# Shaping an antibody against peptide chain release factor 2

The surface this antibody covered was mostly helical, with exposed tryptophan, phenylalanine and leucine side chains among glutamines and acidic residues. It belonged to peptide chain release factor 2 from Sphingobacteriales, and the sequence used may be just one domain of that protein.

Target sequence: MTYKEQYLYLKQKTADSYNLWIKAQNQLASDEDGFLNEQLWDNLEFSASDLQKSQNEFNKFCSIIRKGKFSAHDILGEQQACA

Starting antibody Fv: VH: QVQLVQSGAEVKKPGSSVKVSCKASGGTISGFGISWVRQAPGQGLEWMGWIYTLLGITNYAQKFQGRVIITADESSNTAYMELNSLKSEDTAVYYCAKLRVRFDVKKSGTIIPLIVIWGQGTMVTVSS VL: DIVLTQTPLSLPVSLGDQASISCRSSQSLVNSDGYTLLHWYLQKPGQSPKLLIYKVSKRLSGVPDRFSGSGSGTDFTLKISRVEAEDLGVYFCSQSSESNLITFGAGTKLELK

Predicted structure:
Amino acid sequence: MTYKEQYLYLKQKTADSYNLWIKAQNQLASDEDGFLNEQLWDNLEFSASDLQKSQNEFNKFCSIIRKGKFSAHDILGEQQACA
Amino acid sequence: QVQLVQSGAEVKKPGSSVKVSCKASGGTISGFGISWVRQAPGQGLEWMGWIYTLLGITNYAQKFQGRVIITADESSNTAYMELNSLKSEDTAVYYCAKLRVRFDVKKSGTIIPLIVIWGQGTMVTVSS
Amino acid sequence: DIVLTQTPLSLPVSLGDQASISCRSSQSLVNSDGYTLLHWYLQKPGQSPKLLIYKVSKRLSGVPDRFSGSGSGTDFTLKISRVEAEDLGVYFCSQSSESNLITFGAGTKLELK
């Protein structure tokens, strides 16, 4: 897997995890008794944990790119890549 | 169900610092927030602050701003509260508590917290 | 900052009595989404606090129906219709309005006469 392929994979994985977490938050906000609904909280807490893992993996990858002293733009093809 | 287990009792001298740990089990600490609350002997509950690592948010009560540092370590699933420049008035039981955070994603930065599960407490005694 | 004032601070009762605990807020506790974020905790002797009632009147699972919460705006009440020995301890009201802060009342000690 190339650096560009790995970047795009991790970026998309993080975006997908964020969307799931947002969906869980919206379900809680719309439910009158949401704070007491254990299933909604289980889903939210799982999606939050998953999002954190995805963010950490993406940030770790970007840290490796920056430490290599290459322009992230020149390697990954996006002007604000790993910004 | 999440359980919170705190470090053991401590005896400290005035002017020193204390760091209390709060280890979570039954859930990942990044999935919820951690609040710290203290209770002086025979007195009520005093909120100190919280951390929510997913959003990188730490919020402190004004009384403790500058003296308290709340952190979390995801790899050990543990939160910490450090209180500096201890005085005898800081003698208290210190609780960590699981914080459910409802976030209104349509109103950026709006957090509605609820404390739902408490640790067993850590007695910190500050005496000369 | 929101201040919660509880009355009474000490409430001596006999078992089987009705108990009533007041919590008054310095500001409305209705947040921007229309919910009233006033909660009640019980701390039994030698124990950590436990959440009893969420959002004025919503009992947590396992909380007996002899506990009821009511109120609106700035004035709130917790009632226990028939006090039992296991209900003794300190009751705290708490707010978690949209200001990102948590505030507790000073507590009401429910104790035997």

All structures and binding effects here were computed rather than measured, and the predictions may be mistaken. Antibody residues carry the prefix VH or VL and are numbered sequentially along each chain. Residues without a prefix belong to the target.

In the starting model, VH L54 lay against W21, A48, L51 and Q52. The third heavy-chain binding loop, CDR-H3, gathered around F35 and formed salt bridges with E38 and E45, while the light chain met L36 and the acidic loop residues E32 and D33. A script chose the changes, making each variant from the running best.

Variant 1. After VH S30N and VH R102F, the binder showed a large predicted loss in affinity relative to the start. The asparagine, in CDR-H1, kept Q52 and added S49. The phenylalanine, in CDR-H3, extended the arginine's contact with F35 to L28 and A29. Elsewhere, however, hydrogen bonds from VH F103 to Q25 and VL K55 to E32 disappeared, as did the contact of VL Y35 with E32. The rigid ring may have displaced its neighbours, though either change could have been responsible.

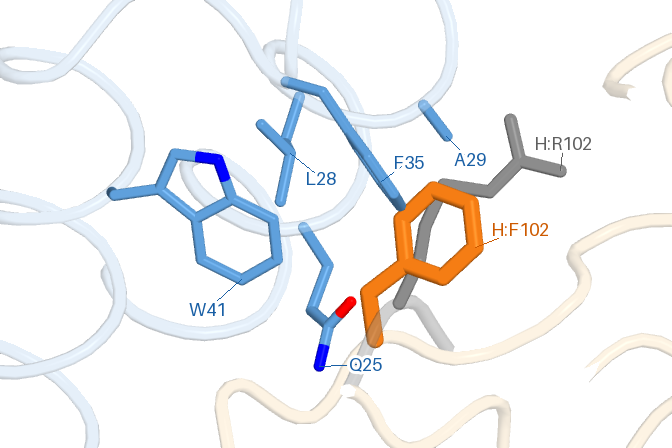
VH R102F near target L28, A29 and F35, with the old side chain gray, the new one orange and target residues blue. In every panel, a dashed line is a polar contact in that particular model; the description keeps to bonds found in a majority of the models.

Variant 2. Predicted engagement by the VH S30G and VH R100P variant waned sharply. The serine had touched Q52, while the CDR-H3 arginine had paired with E38, hydrogen-bonded to the F35 backbone and rested against F35 and W41. The variant could not be placed reliably on the target. Proline lacks arginine's charge and reach and restricts the backbone, a plausible source of trouble.

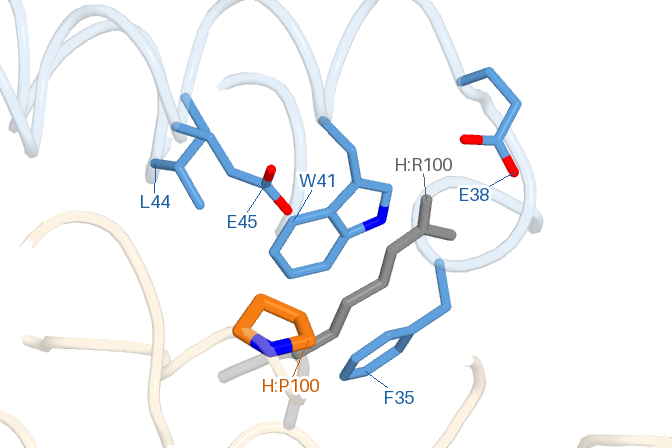
VH R100P laid onto the earlier pose, beside target F35, E38 and W41.

Variant 3. After VH Y52N and VH L54F in CDR-H2, the binder was predicted to bind far more loosely. The tyrosine had only grazed W21, Q25 and A48, whereas the leucine had nestled among W21, A48, L51 and Q52. No trustworthy pose emerged, so a poor fit of phenylalanine in that space remained a guess.

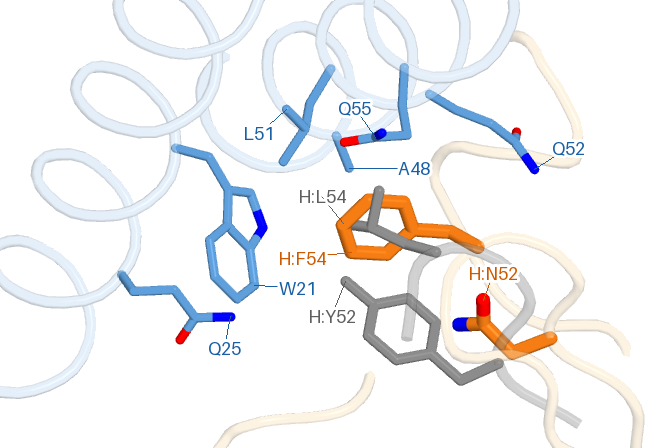
VH L54F and VH Y52N near target W21, A48, L51 and Q52.

Variant 4. With VH R100P and VH R102L, computed affinity fell far below the running best. Both arginines had lain against F35, and VH R100 had also supplied the salt bridge to E38. The new contacts could not be established, but a second setback involving this proline cast suspicion on it.

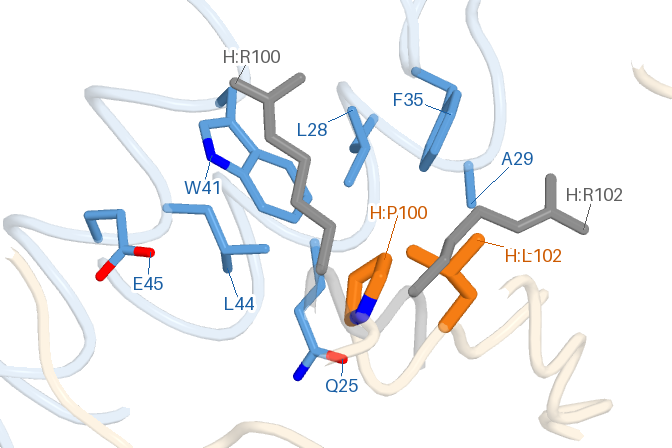
VH R100P and VH R102L near target L28, F35 and W41.

Variant 5. Modelled engagement by the VH S30N and VH R100Y variant weakened greatly, leaving no dependable picture of the asparagine near Q52 or the tyrosine near F35. Tyrosine can stack against aromatic residues, but it cannot replace arginine's charge opposite E38.

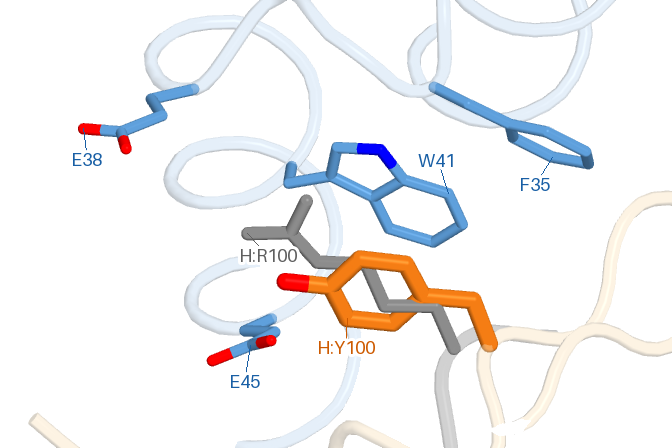
VH R100Y beside target F35, E38 and W41.

Variant 6. After VL K58F in CDR-L2, the binder was expected to bind about as before. Salt bridges with E32 and D33 gave way to a nonpolar contact with L36, and VL Y35 and VL K55 also let go of E32. Either the new packing compensated or the acidic loop contributed little. The change was not kept.

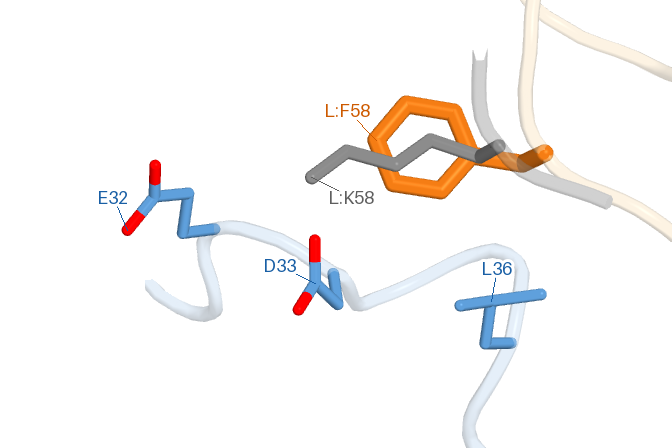
VL K58F beside target E32, D33 and L36.

Variant 7. VH F32A with VH R100V brought a predicted loss in affinity. The alanine, in CDR-H1, gave up the phenylalanine's contact with E45, and the valine retained only W41 of the arginine's partners. The binder shifted, bringing VH T28 into hydrogen bonding with E45 but separating VH K98 from E45, VH S30 from Q52 and VH R102 from F35. The new bonds apparently did not repay those losses.

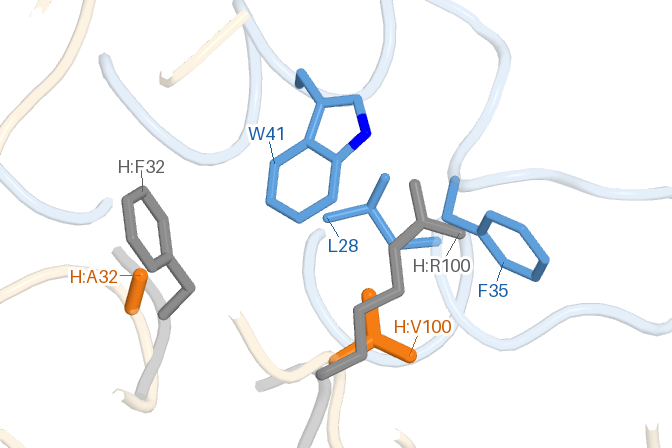
VH R100V and VH F32A near target L28, F35 and W41, with the old binder laid onto the new pose.

Variant 8. Computed engagement by the VH F32R and VH V101T variant dropped steeply. The phenylalanine had leaned on E45, and the CDR-H3 valine had brushed Q25, W41 and L44. Arginine might seem a natural partner for E45, but no reliable pose supported that pairing or explained the loss.

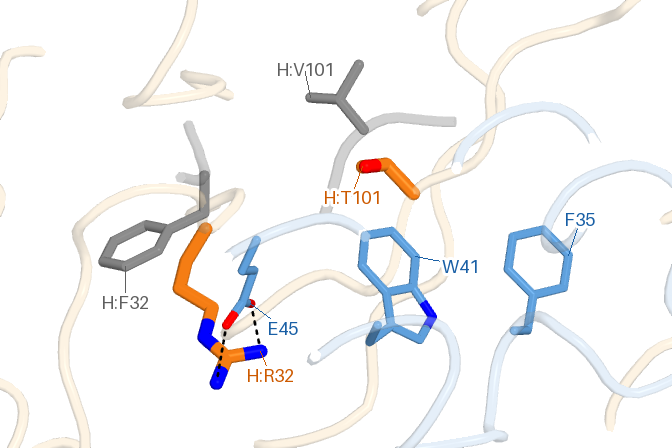
VH F32R and VH V101T near target F35, W41 and E45.

Variant 9. After VH Y52L and VH R100K, predicted binding was much looser, and the binder's position was uncertain. Lysine preserved the charge that had faced E38 but lacked arginine's flat guanidinium group, which suits both hydrogen bonding and packing against F35 and W41. Charge alone may have been insufficient, although losing the tyrosine near W21 could also have mattered.

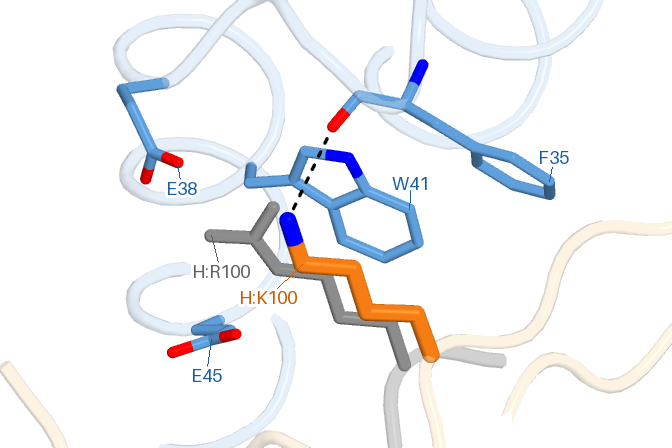
VH R100K beside target F35, E38 and W41.

Variant 10. VH G31A left predicted affinity roughly level with the running best. The added methyl group in CDR-H1 turned glancing contacts with E45 and S49 into packing, perhaps worth little against such polar partners. The glycine stayed.

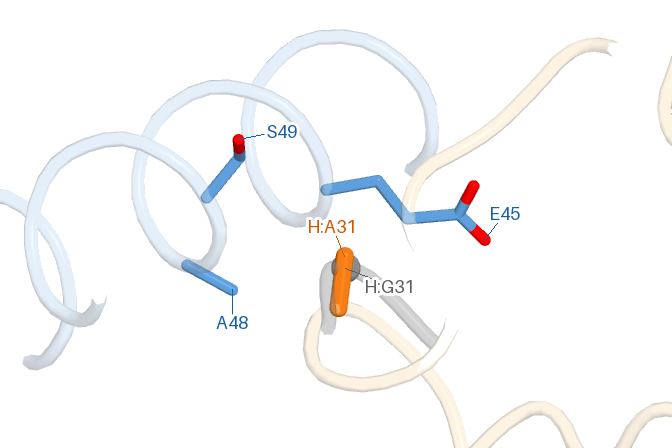
VH G31A beside target E45, A48 and S49.

Variant 11. Predicted engagement by the VH Y52W and VH R100W variant fell drastically, with no convincing placement on the target. Tryptophan added bulk at a position that had skimmed W21 and removed the charge facing E38. Aromatic surface did not appear to be enough, though the two effects could not be separated.

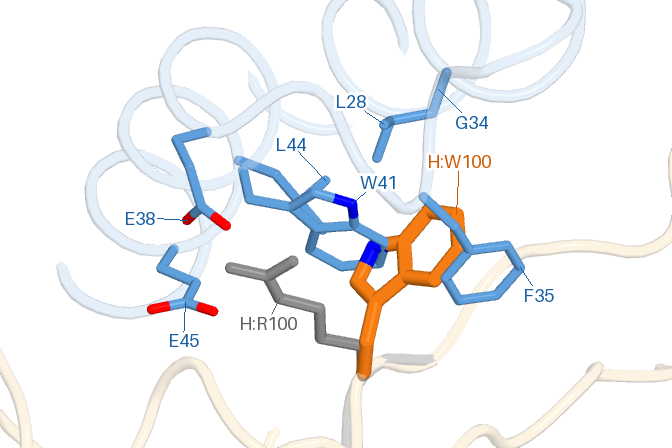
VH R100W laid onto the earlier pose, near target F35, E38 and W41.

Variant 12. After VH V101T and VL Y54F, the binder was predicted to bind much as before, and neither change was kept. The threonine brushed Q25, W41 and L44 just as valine had. The phenylalanine, a framework residue, still lay against F35 and L36, suggesting that the tyrosine's hydroxyl was dispensable. Tolerance of the threonine also pointed to VH F32R as the likelier problem in variant 8.

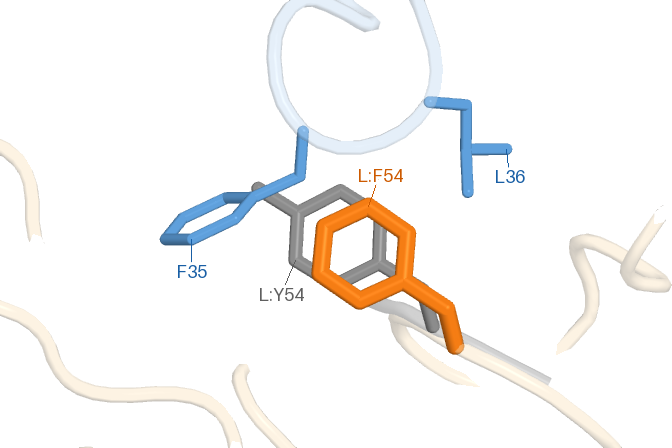
VL Y54F beside target F35 and L36.

Variant 13. After VL Y35K and VL Y54L, the binder showed a predicted gain in affinity and became the running best. In CDR-L1, lysine replaced the tyrosine's packing against E32 with a salt bridge, while the leucine maintained contact with F35 and L36. Charge pairing, a better nonpolar fit or both could have helped.

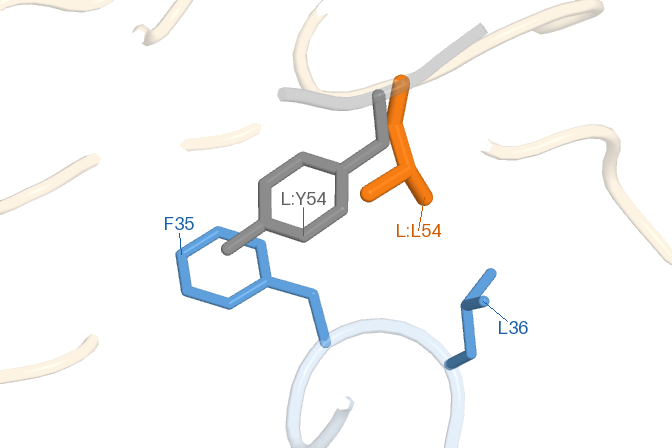
VL Y54L beside target F35 and L36.

Variant 14. Modelled engagement by the VH R102L variant intensified, and the change was carried forward. In the running best, the arginine had reached L28, A29 and F35; leucine kept these and added Q25. This largely nonpolar patch probably suited a compact, uncharged side chain. The gain came despite losing the VH T28 contact with S49 and the recent salt bridge between VL K35 and E32.

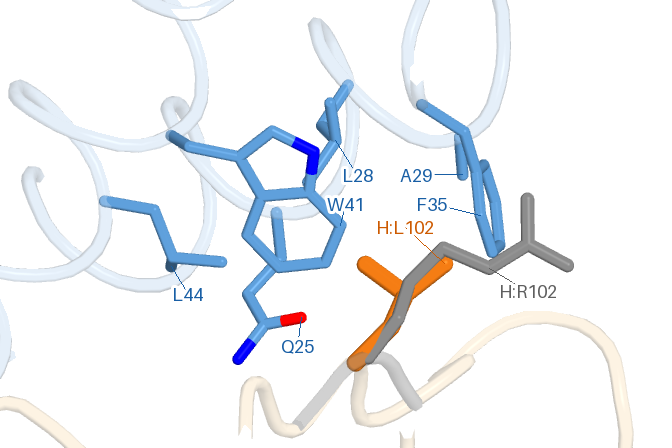
VH R102L among target Q25, L28, A29 and F35.

Variant 15. After VH T53Y and VH F103Y, the binder was predicted to bind tighter, and both changes joined the running best. In CDR-H2, tyrosine settled against Q52, which threonine had scarcely reached. In CDR-H3, tyrosine preserved the phenylalanine's packing against W21 and its backbone hydrogen bond to Q25. Fuller contact with Q52 was a plausible explanation, but neither change was tested alone.

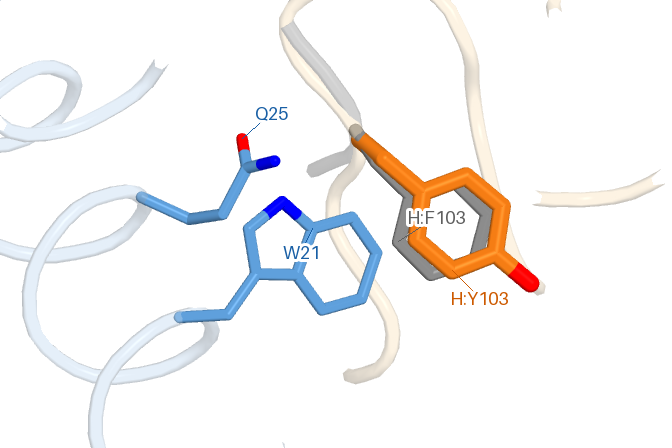
VH F103Y beside target W21 and Q25.

Variant 16. VH F32T with VH L55I produced a large loss in computed affinity relative to the running best. VH position 32 only grazed E45 before and after, while isoleucine in CDR-H2 loosened the leucine's contact with W21. VH S30 also traded Q52 for a hydrogen bond to S49. Poorer packing on W21 may have contributed, but these modest differences did not explain so large a drop.

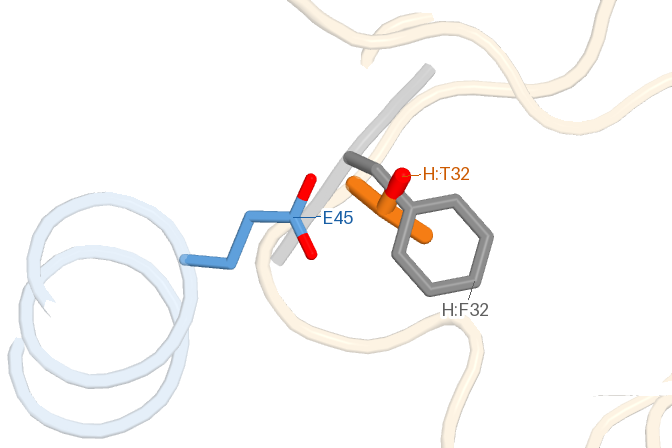
VH F32T beside target E45.

Variant 17. Predicted engagement by the VH S30T and VL L37I variant was essentially unchanged, so neither change was kept. The threonine retained Q52 and hydrogen-bonded to S49, as did the VH G31 backbone. Meanwhile, isoleucine in CDR-L1 lost the leucine's contact with F35, VH E74 left Q52, and VL K55 lost its bond to E32. Gains and losses may have cancelled.

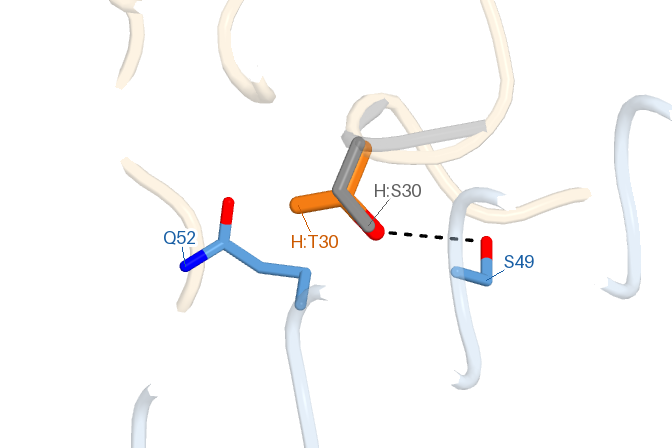
VH S30T beside target S49 and Q52.

The best design overall was variant 15, predicted to bind far better than the start. It carried VH T53Y, VH R102L, VH F103Y, VL Y35K and VL Y54L.

Final antibody Fv: VH: QVQLVQSGAEVKKPGSSVKVSCKASGGTISGFGISWVRQAPGQGLEWMGWIYYLLGITNYAQKFQGRVIITADESSNTAYMELNSLKSEDTAVYYCAKLRVLYDVKKSGTIIPLIVIWGQGTMVTVSS VL: DIVLTQTPLSLPVSLGDQASISCRSSQSLVNSDGKTLLHWYLQKPGQSPKLLILKVSKRLSGVPDRFSGSGSGTDFTLKISRVEAEDLGVYFCSQSSESNLITFGAGTKLELK

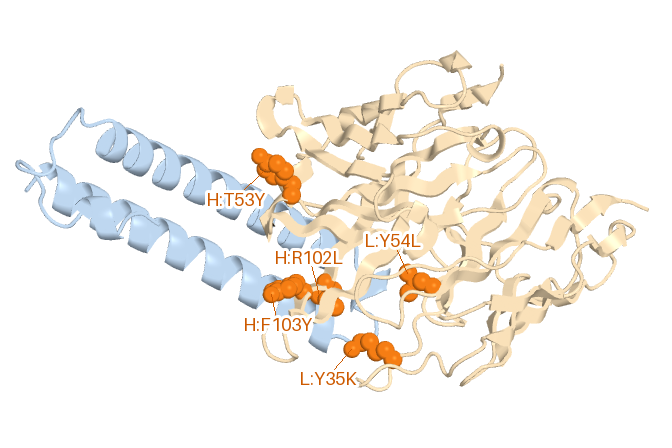
The final complex, with the target pale blue, the binder pale orange and side chains that differ from the start shown as orange spheres.

What did this target want from a binder? The predictions favored nonpolar cover for its exposed hydrophobic residues. Leucine at VH 102, against L28, A29 and F35, was the only gain traced to a single change. VH I112, VL L37 and VL L54 completed the nonpolar cover of F35. Around W21, the favored design had leucines at VH 54 and VH 55 and an aromatic ring at VH 103, with a tyrosine at VH 53 against nearby Q52.

The predictions also favored positive charge opposite the helical glutamates, with VH K98 pairing with E45 and VH R100 with both E38 and E45. Salt bridges to the loop at E32 and D33 looked more expendable. Every variant that replaced VH R100, VH F32 or VH Y52 fared worse, although each carried a second change. On that evidence, the predictions favored leaving those residues alone, being wary of phenylalanine at VH 54 or VH 102, and avoiding changes that loosen the packing on W21.